# Mutations at the interface of a minibinder and a STAS/SEC14 domain protein

The target was a STAS/SEC14 domain-containing protein from Hymenobacter, and the sequence used may represent a single domain of it.

Target sequence: MLVANLDYLLLTHRPDLGQLVLRWTRPATSAEHRAGYALALELAEREKVTRWLIDLRSRGLAEPADFRWLMHNFRASLAAALPGTRPRLAYLVAPYHAELLNERLADEMATDALDTVAVRAFTEEQAAQAWLQAR

Starting sequence of the 84-residue minibinder: SASAAVKELIRLGGVSPRIYDLLGLDENGEFLETDEDEIEILRDQLADKQRELARATNPQERAHLESYIEFYREQIAKLEAEAQ

Predicted starting complex, target first:
């Protein structure tokens, strides 16, 4: 169920899986990055979607400042939009980016006292899906 | 474009204060950052990618960096042309 195609982002809703799928298809500016996630957040709030598959294999990793915005501003907004649900964000990345992304996640999660939105990195879509659907 | 995503949000029926703050919009739904601010950000991002490319050896990483460099150059040129 394609919800939006913004040229740099394909946003799909899988109500059968309770999932949003964000496939980032090309390099995006910082404004496009924020706009795509804001659109996805509005949809997640309306549809009560708590499971996010975020495919970065085509675009690559966000700029450091954009990643920090995601981990702080966006995660806080998502937690506020869906209180008590503990949403999960699964990043799907190319293998050559996995070590860097894991390092960035460890840094940001080490300073986060509230574990209200879970974030993990994967290099295989099946593993990401298994984690998103786990109890 | 970022403008396309904002139009889609408006079509969905109302934009909460949370979304305005997240997007960096004023109360009228216009971006707080000017085109000049955006060009400066893009130039910094371009320079960062060029420095990363200078030290990268992995071919897939290099191709990725080259793609971003071309993208940032294109965005800067577009915004400069619009400023006339």

The site centred on a target helix bearing small and aliphatic side chains (Ala35, Ala38, Leu39) alongside charged ones (Arg34, Glu42, Glu45). Binder helices 1 and 2 covered this surface and the target's neighbouring Trp69 and Ser77, while helices 3 and 4 reached the target's loops around Pro27 and Glu63, as well as its Tyr96. All structures and outcomes were computed, and none was confirmed by experiment. Each variant carried mutations in the parent sequence, meaning the best binder at that point.

## Alanine 5 to isoleucine and leucine 22 to asparagine

Mutating alanine 5 to isoleucine and leucine 22 to asparagine lowered predicted affinity. Binder Leu22 had rested against target Ala38, Trp69, Asn73, Phe74 and Ser77, whereas Asn22 kept only Ser77. Ile5 lost the alanine's contacts with target Leu6 and Ala35, and the binder shifted. A polar amide probably suited the largely hydrophobic patch poorly, although either mutation could have been responsible.

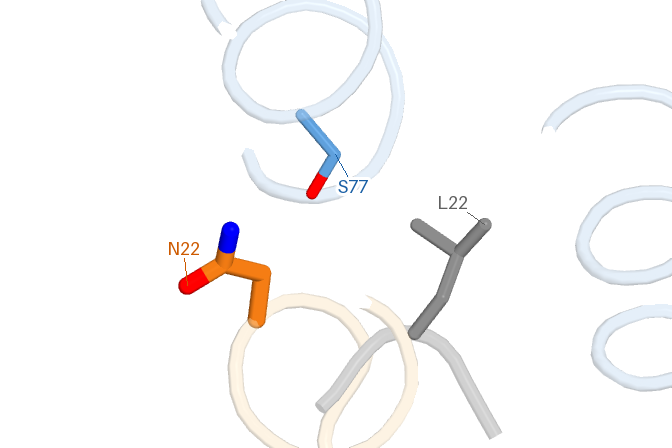
Leucine 22 to asparagine near target Ser77, with the old binder overlaid on the new pose, the old side chain gray, the new orange and target residues blue. Only one of the repeated predictions is pictured each time, with dashes for its possible hydrogen bonds; the text counts only contacts that most of the models share.

## Glycine 14 to arginine and glutamate 38 to glutamine

Predicted affinity was essentially unchanged by glycine 14 to arginine with glutamate 38 to glutamine. Both original residues had only grazed the target. Arg14, in a loop, brought a like charge near target Arg46, and Gln38 in helix 3 made no lasting contact. Neither mutation was kept.

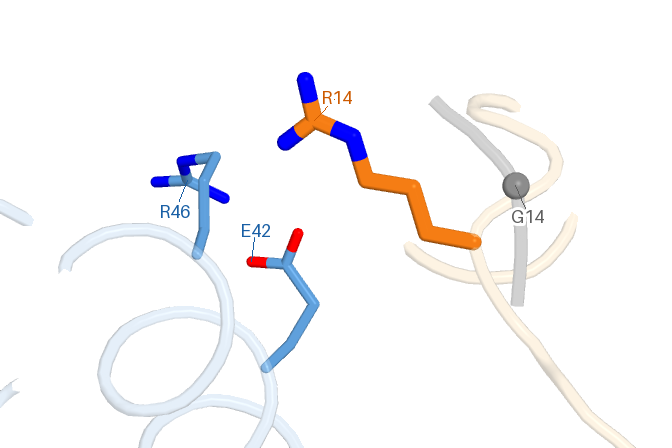
Glycine 14 to arginine, with target Glu42 and Arg46.

## Serine 1 to phenylalanine

With serine 1 mutated to phenylalanine, predicted affinity was lower. The binder's terminal serine had formed a backbone hydrogen bond to target Tyr8, but the phenylalanine found no stable partner. The bulky ring may have disturbed the terminus, and new contacts elsewhere did not compensate.

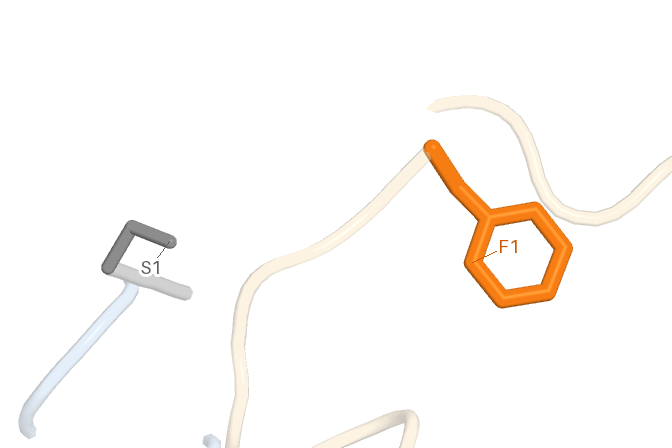
Serine 1 to phenylalanine, with the old binder superimposed on the new pose.

## Leucine 9 to methionine and leucine 22 to phenylalanine

The variant combining leucine 9 to methionine and leucine 22 to phenylalanine roughly matched the parent sequence in predicted affinity and was set aside. Met9, in helix 1, retained target Ala38, Leu39 and Glu42. Phe22, in helix 2, occupied much the same patch as leucine, exchanging target Asn73 for Leu41. Both positions appeared to tolerate another sizeable hydrophobic residue.

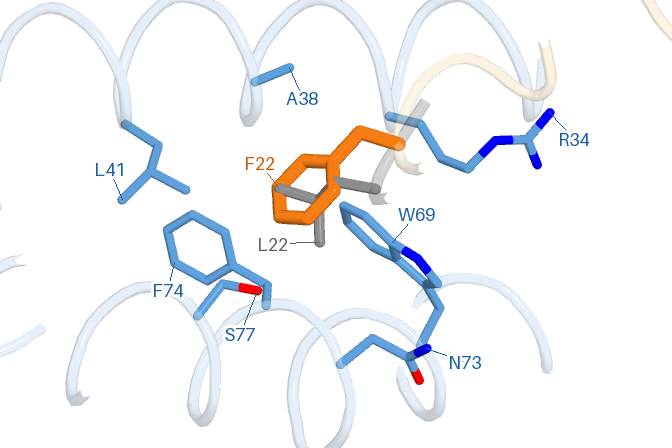
Leucine 22 to phenylalanine among target Ala38, Leu41, Trp69, Phe74 and Ser77.

## Isoleucine 19 to asparagine

Isoleucine 19 to asparagine gave higher predicted affinity and entered the parent sequence. In helix 2, the isoleucine had lain against target Ala38 and Leu41; the asparagine instead hydrogen-bonded to target Glu42. Binder Ser16 also gained hydrogen bonds to that glutamate, while binder Leu9 left it. Supplying the carboxylate with donors plausibly outweighed the lost hydrophobic packing.

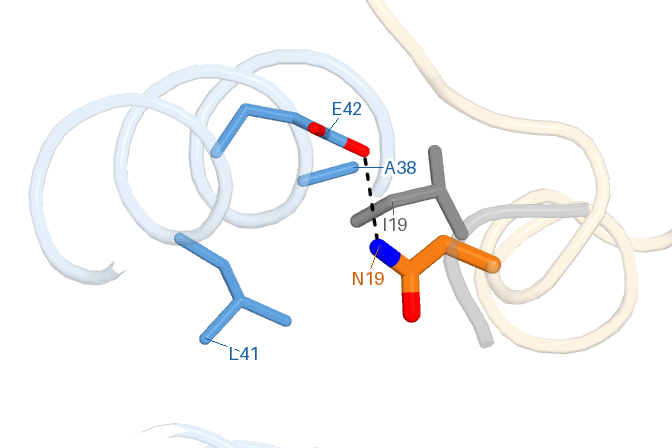
Isoleucine 19 to asparagine, with target Ala38, Leu41 and Glu42.

## Glutamate 52 to glutamine

Changing glutamate 52 to glutamine made no appreciable difference to predicted affinity. Neither side chain at this helix 3 position engaged the target steadily, which probably explained why the charge mattered little. The parent sequence kept its glutamate.

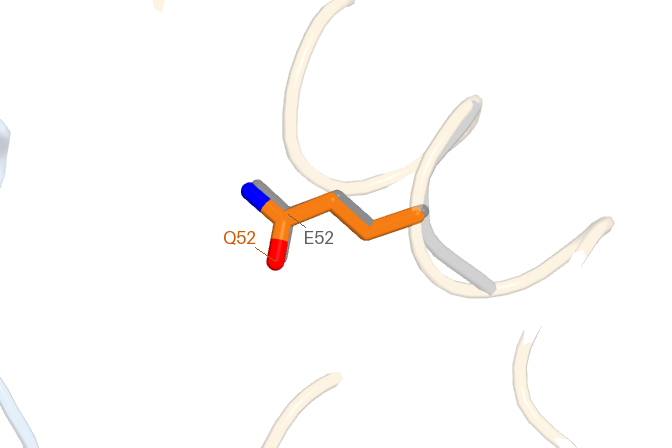
Glutamate 52 to glutamine, with no target residue near enough to show.

## Leucine 9 to isoleucine and leucine 23 to isoleucine

Predicted affinity was higher after leucine 9 to isoleucine and leucine 23 to isoleucine, and both were carried forward. Ile9 preserved packing with target Ala35 and Leu39. Ile23, in helix 2, kept target Arg34 but gave up Ala35 and Ala38, while binder Glu8 gained target Leu6. The β-branched side chains may have seated the helices more favorably, but the contacts offered no clear explanation.

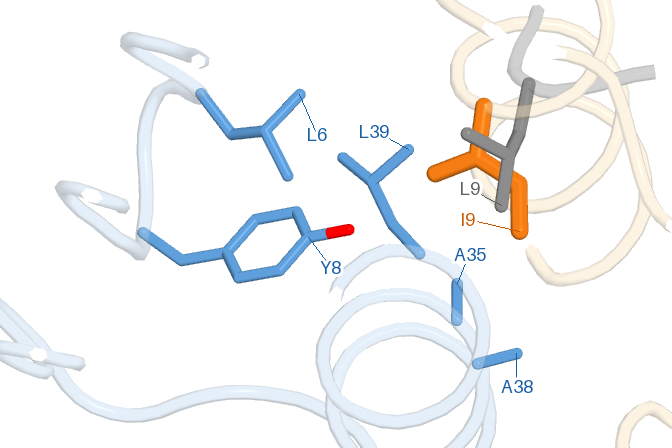
Leucine 9 to isoleucine near target Leu6, Ala35, Ala38 and Leu39.

## Alanine 2 to phenylalanine and glutamate 61 to histidine

Together, alanine 2 to phenylalanine and glutamate 61 to histidine lowered predicted affinity. Phe2 pressed against target Ala31, which the alanine had merely brushed, and His61 in helix 4 met target Tyr96 as the glutamate had. Binder Ile9 and Leu12 lost target Leu39 and Leu6, respectively. The ring might have unsettled helix 1, though the histidine's effect could not be separated.

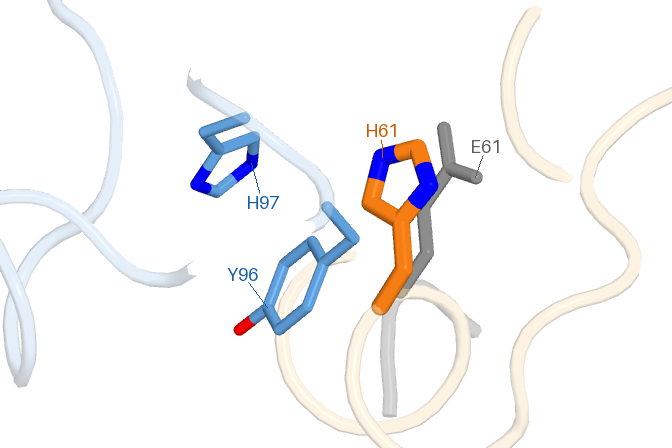
Glutamate 61 to histidine beside target Tyr96 and His97.

## Isoleucine 23 to leucine and glutamate 61 to histidine

A variant pairing isoleucine 23 to leucine with glutamate 61 to histidine had lower predicted affinity than the parent sequence. Leu23 regained target Ala35 and Ala38, and His61 stayed on target Tyr96, so the contacts did not account for the decline. A preference for Ile23, a penalty for His61, or both would have fitted the result.

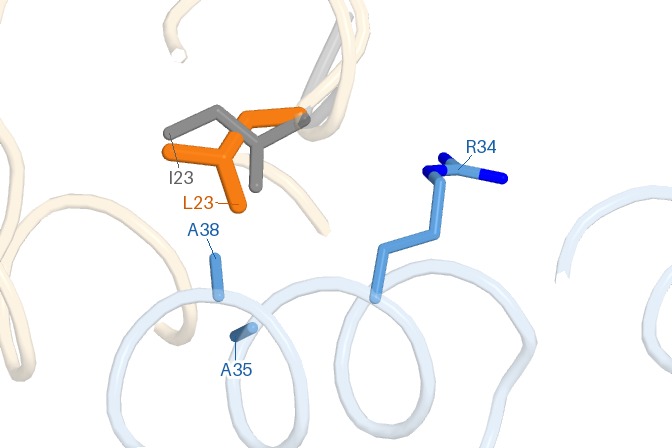
Isoleucine 23 to leucine, with target Arg34, Ala35 and Ala38.

## Arginine 18 to methionine, leucine 22 to phenylalanine and tyrosine 72 to proline

Predicted affinity was far lower with arginine 18 to methionine, leucine 22 to phenylalanine and tyrosine 72 to proline. The binder lost the salt bridge from Arg18 to target Glu45 and the hydrogen bond from Tyr72 to target Glu63. Proline, lacking a backbone amide hydrogen, may also have distorted helix 4. Phe22 still covered its patch and had been tolerated earlier, making the other mutations likelier causes.

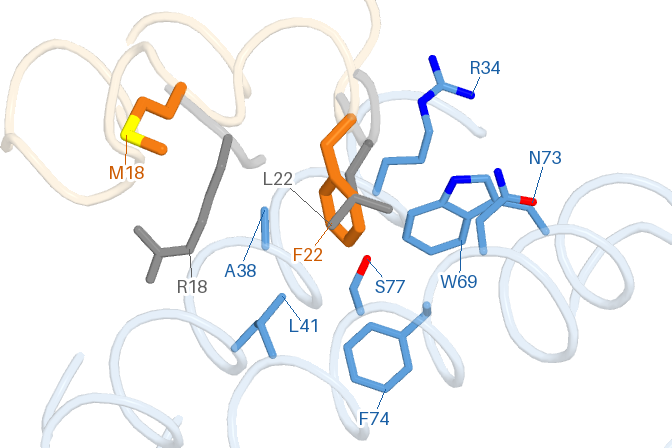
Leucine 22 to phenylalanine and arginine 18 to methionine, with target Ala38, Leu41, Trp69, Phe74 and Ser77.

## Glutamate 61 to isoleucine, tyrosine 68 to tryptophan and phenylalanine 71 to leucine

Glutamate 61 to isoleucine, tyrosine 68 to tryptophan and phenylalanine 71 to leucine raised predicted affinity, giving a new parent sequence. All lay in helix 4. Trp68 kept the tyrosine's packing with target Pro27 and Arg59 and its hydrogen bond to the Arg59 backbone, and also reached Ala28. Ile61 and Leu71 retained their predecessors' partners. Binder Ser67 gained target Pro27, and binder Asp48 no longer sat near the like-charged target Glu63. The larger indole may have covered the loop better, but its contribution was not isolated.

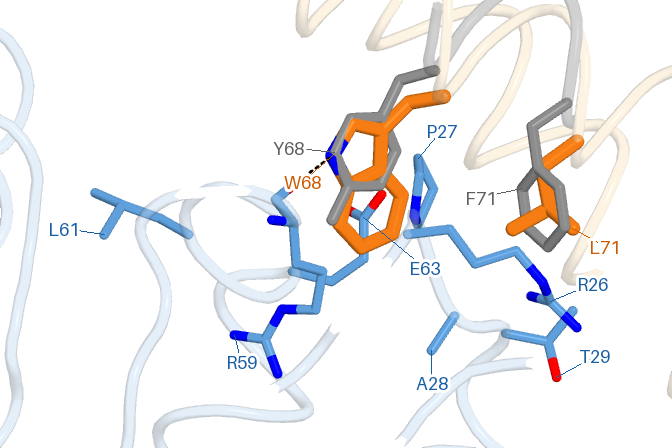
Tyrosine 68 to tryptophan and phenylalanine 71 to leucine, with target Pro27, Ala28, Thr29 and Arg59.

## Alanine 2 to tyrosine, isoleucine 9 to alanine and isoleucine 61 to histidine

Combining alanine 2 to tyrosine, isoleucine 9 to alanine and isoleucine 61 to histidine made predicted affinity much lower. Ala9 touched target Ala35 but no longer reached Leu39. Tyr2 met target Ala31, His61 remained on target Tyr96, and binder His64 lost target His97. Shortening residue 9 probably cost useful packing, although an aromatic residue 2 and His61 had also accompanied an earlier decline.

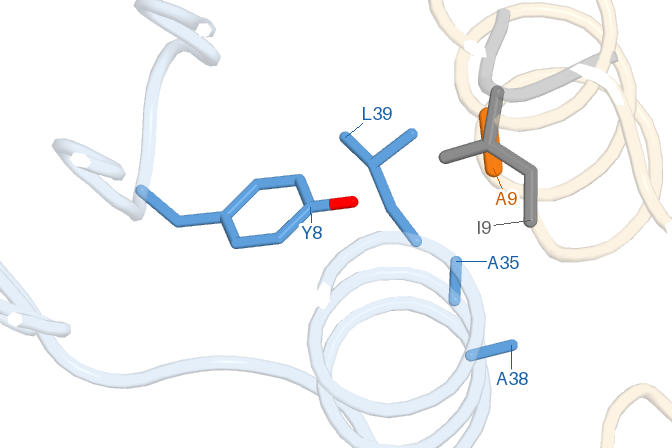
Isoleucine 9 to alanine near target Tyr8, Ala35, Ala38 and Leu39.

## Glutamine 60 to glutamate, isoleucine 61 to glutamate and histidine 64 to serine

Glutamine 60 to glutamate, isoleucine 61 to glutamate and histidine 64 to serine left predicted affinity about level and were not adopted. Both glutamates still lay against target Tyr96. Ser64 lost the histidine's hydrogen bond to that tyrosine and its packing there and on target His97, and binder Trp68 lost target Ala28. These contacts appeared dispensable, unless the mutations offset one another.

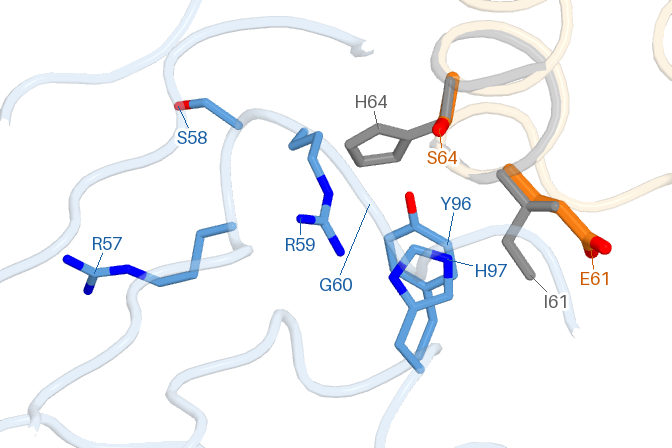
Histidine 64 to serine and isoleucine 61 to glutamate, with target Arg59, Tyr96 and His97.

## Leucine 71 to glutamine

Predicted affinity held steady on mutation of leucine 71 to glutamine, so leucine remained. It had spanned target Pro27, Ala28 and Thr29, whereas glutamine lay along Arg26 and Pro27, and binder Leu42 picked up Thr29. A hydrophobic side chain seemed unnecessary here.

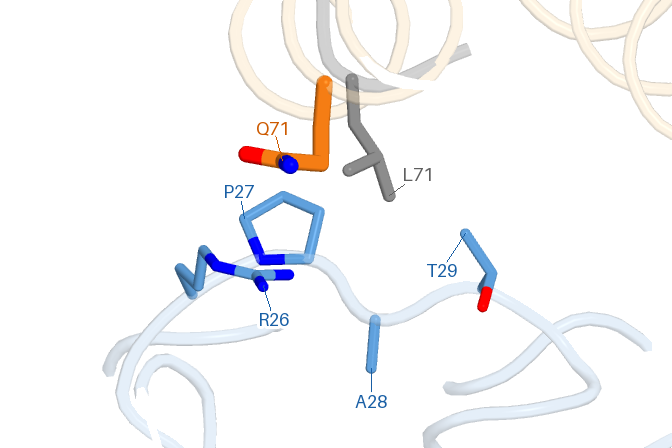
Leucine 71 to glutamine beside target Arg26, Pro27, Ala28 and Thr29.

## Glutamine 45 to histidine and serine 67 to methionine

With glutamine 45 to histidine and serine 67 to methionine, predicted affinity resembled that of the parent sequence, which was retained. His45, in helix 3, reproduced the hydrogen bond to target Ser30 and the packing on Glu63. Met67 touched target Pro27 as serine had, apparently gaining little from its length.

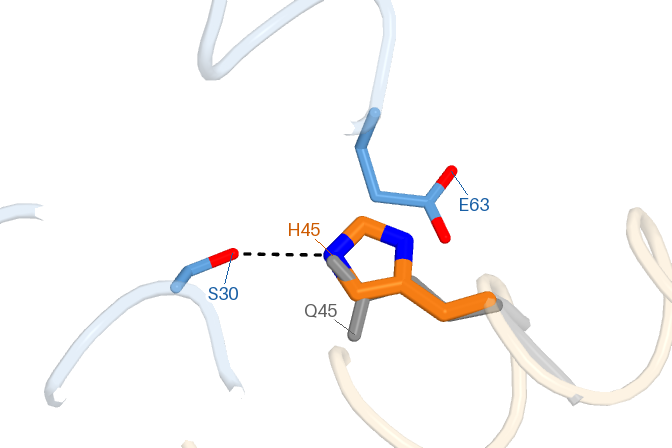
Glutamine 45 to histidine, with target Ser30 and Glu63.

## Valine 15 to isoleucine

Valine 15 to isoleucine scarcely altered predicted affinity and was not kept. In this binder loop, valine had skimmed target Glu42, while isoleucine settled against target Ala38. The added contact was perhaps too modest to matter.

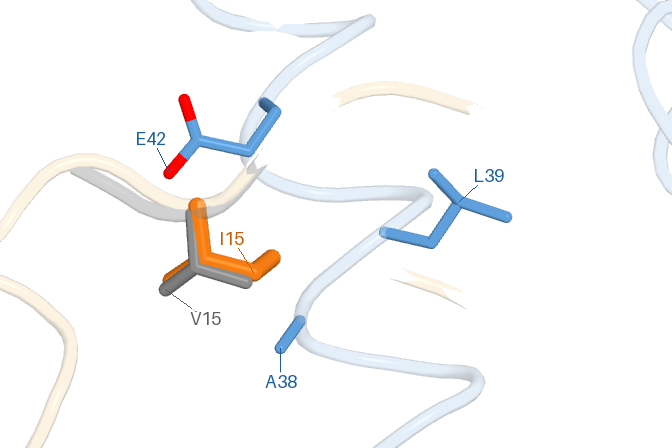
Valine 15 to isoleucine near target Ala38, Leu39 and Glu42.

## The best design and what the predictions favored

The best design carried isoleucine 19 to asparagine, leucines 9 and 23 to isoleucine, glutamate 61 to isoleucine, tyrosine 68 to tryptophan and phenylalanine 71 to leucine. Its predicted affinity was far higher than the starting design's, and its interface was modelled with confidence.

Final sequence: SASAAVKEIIRLGGVSPRNYDLIGLDENGEFLETDEDEIEILRDQLADKQRELARATNPQIRAHLESWIELYREQIAKLEAEAQ

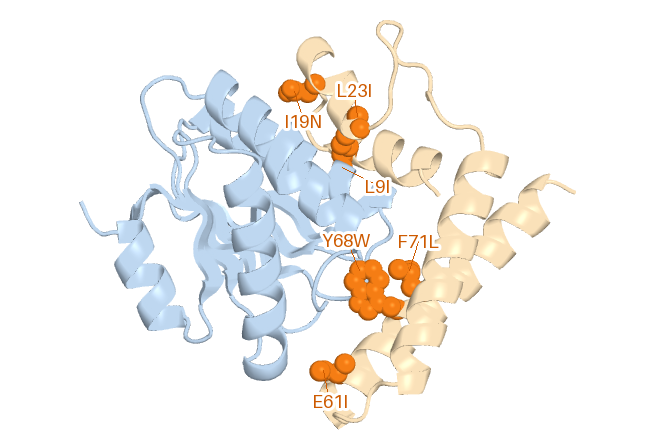
The final complex, with the target pale blue, the binder pale orange and side chains differing from the start as orange spheres.

The predictions favored a binder that offered polar partners to the target's glutamates: Asn19 and Ser16 for Glu42, Arg18 for Glu45, and Lys49 and Tyr72 for Glu63. Of these, only Asn19 was tested alone. They also favored sizeable hydrophobic residues at binder position 9, against target Ala35 and Leu39, and at position 22, against target Trp69 and Phe74. Binder Ile23 beside target Arg34 and binder Trp68 over the target's Pro27 loop each belonged to a favorable combination, while binder positions 15, 45, 52, 60, 64, 67 and 71 accepted the alternatives tried.

The predictions disfavored phenylalanine at binder position 1. On the less direct evidence of combined mutations, they also argued against aromatic residues at position 2, isoleucine at 5, alanine at 9, asparagine at 22, histidine at 61, removal of the Arg18 salt bridge and proline at position 72 within helix 4.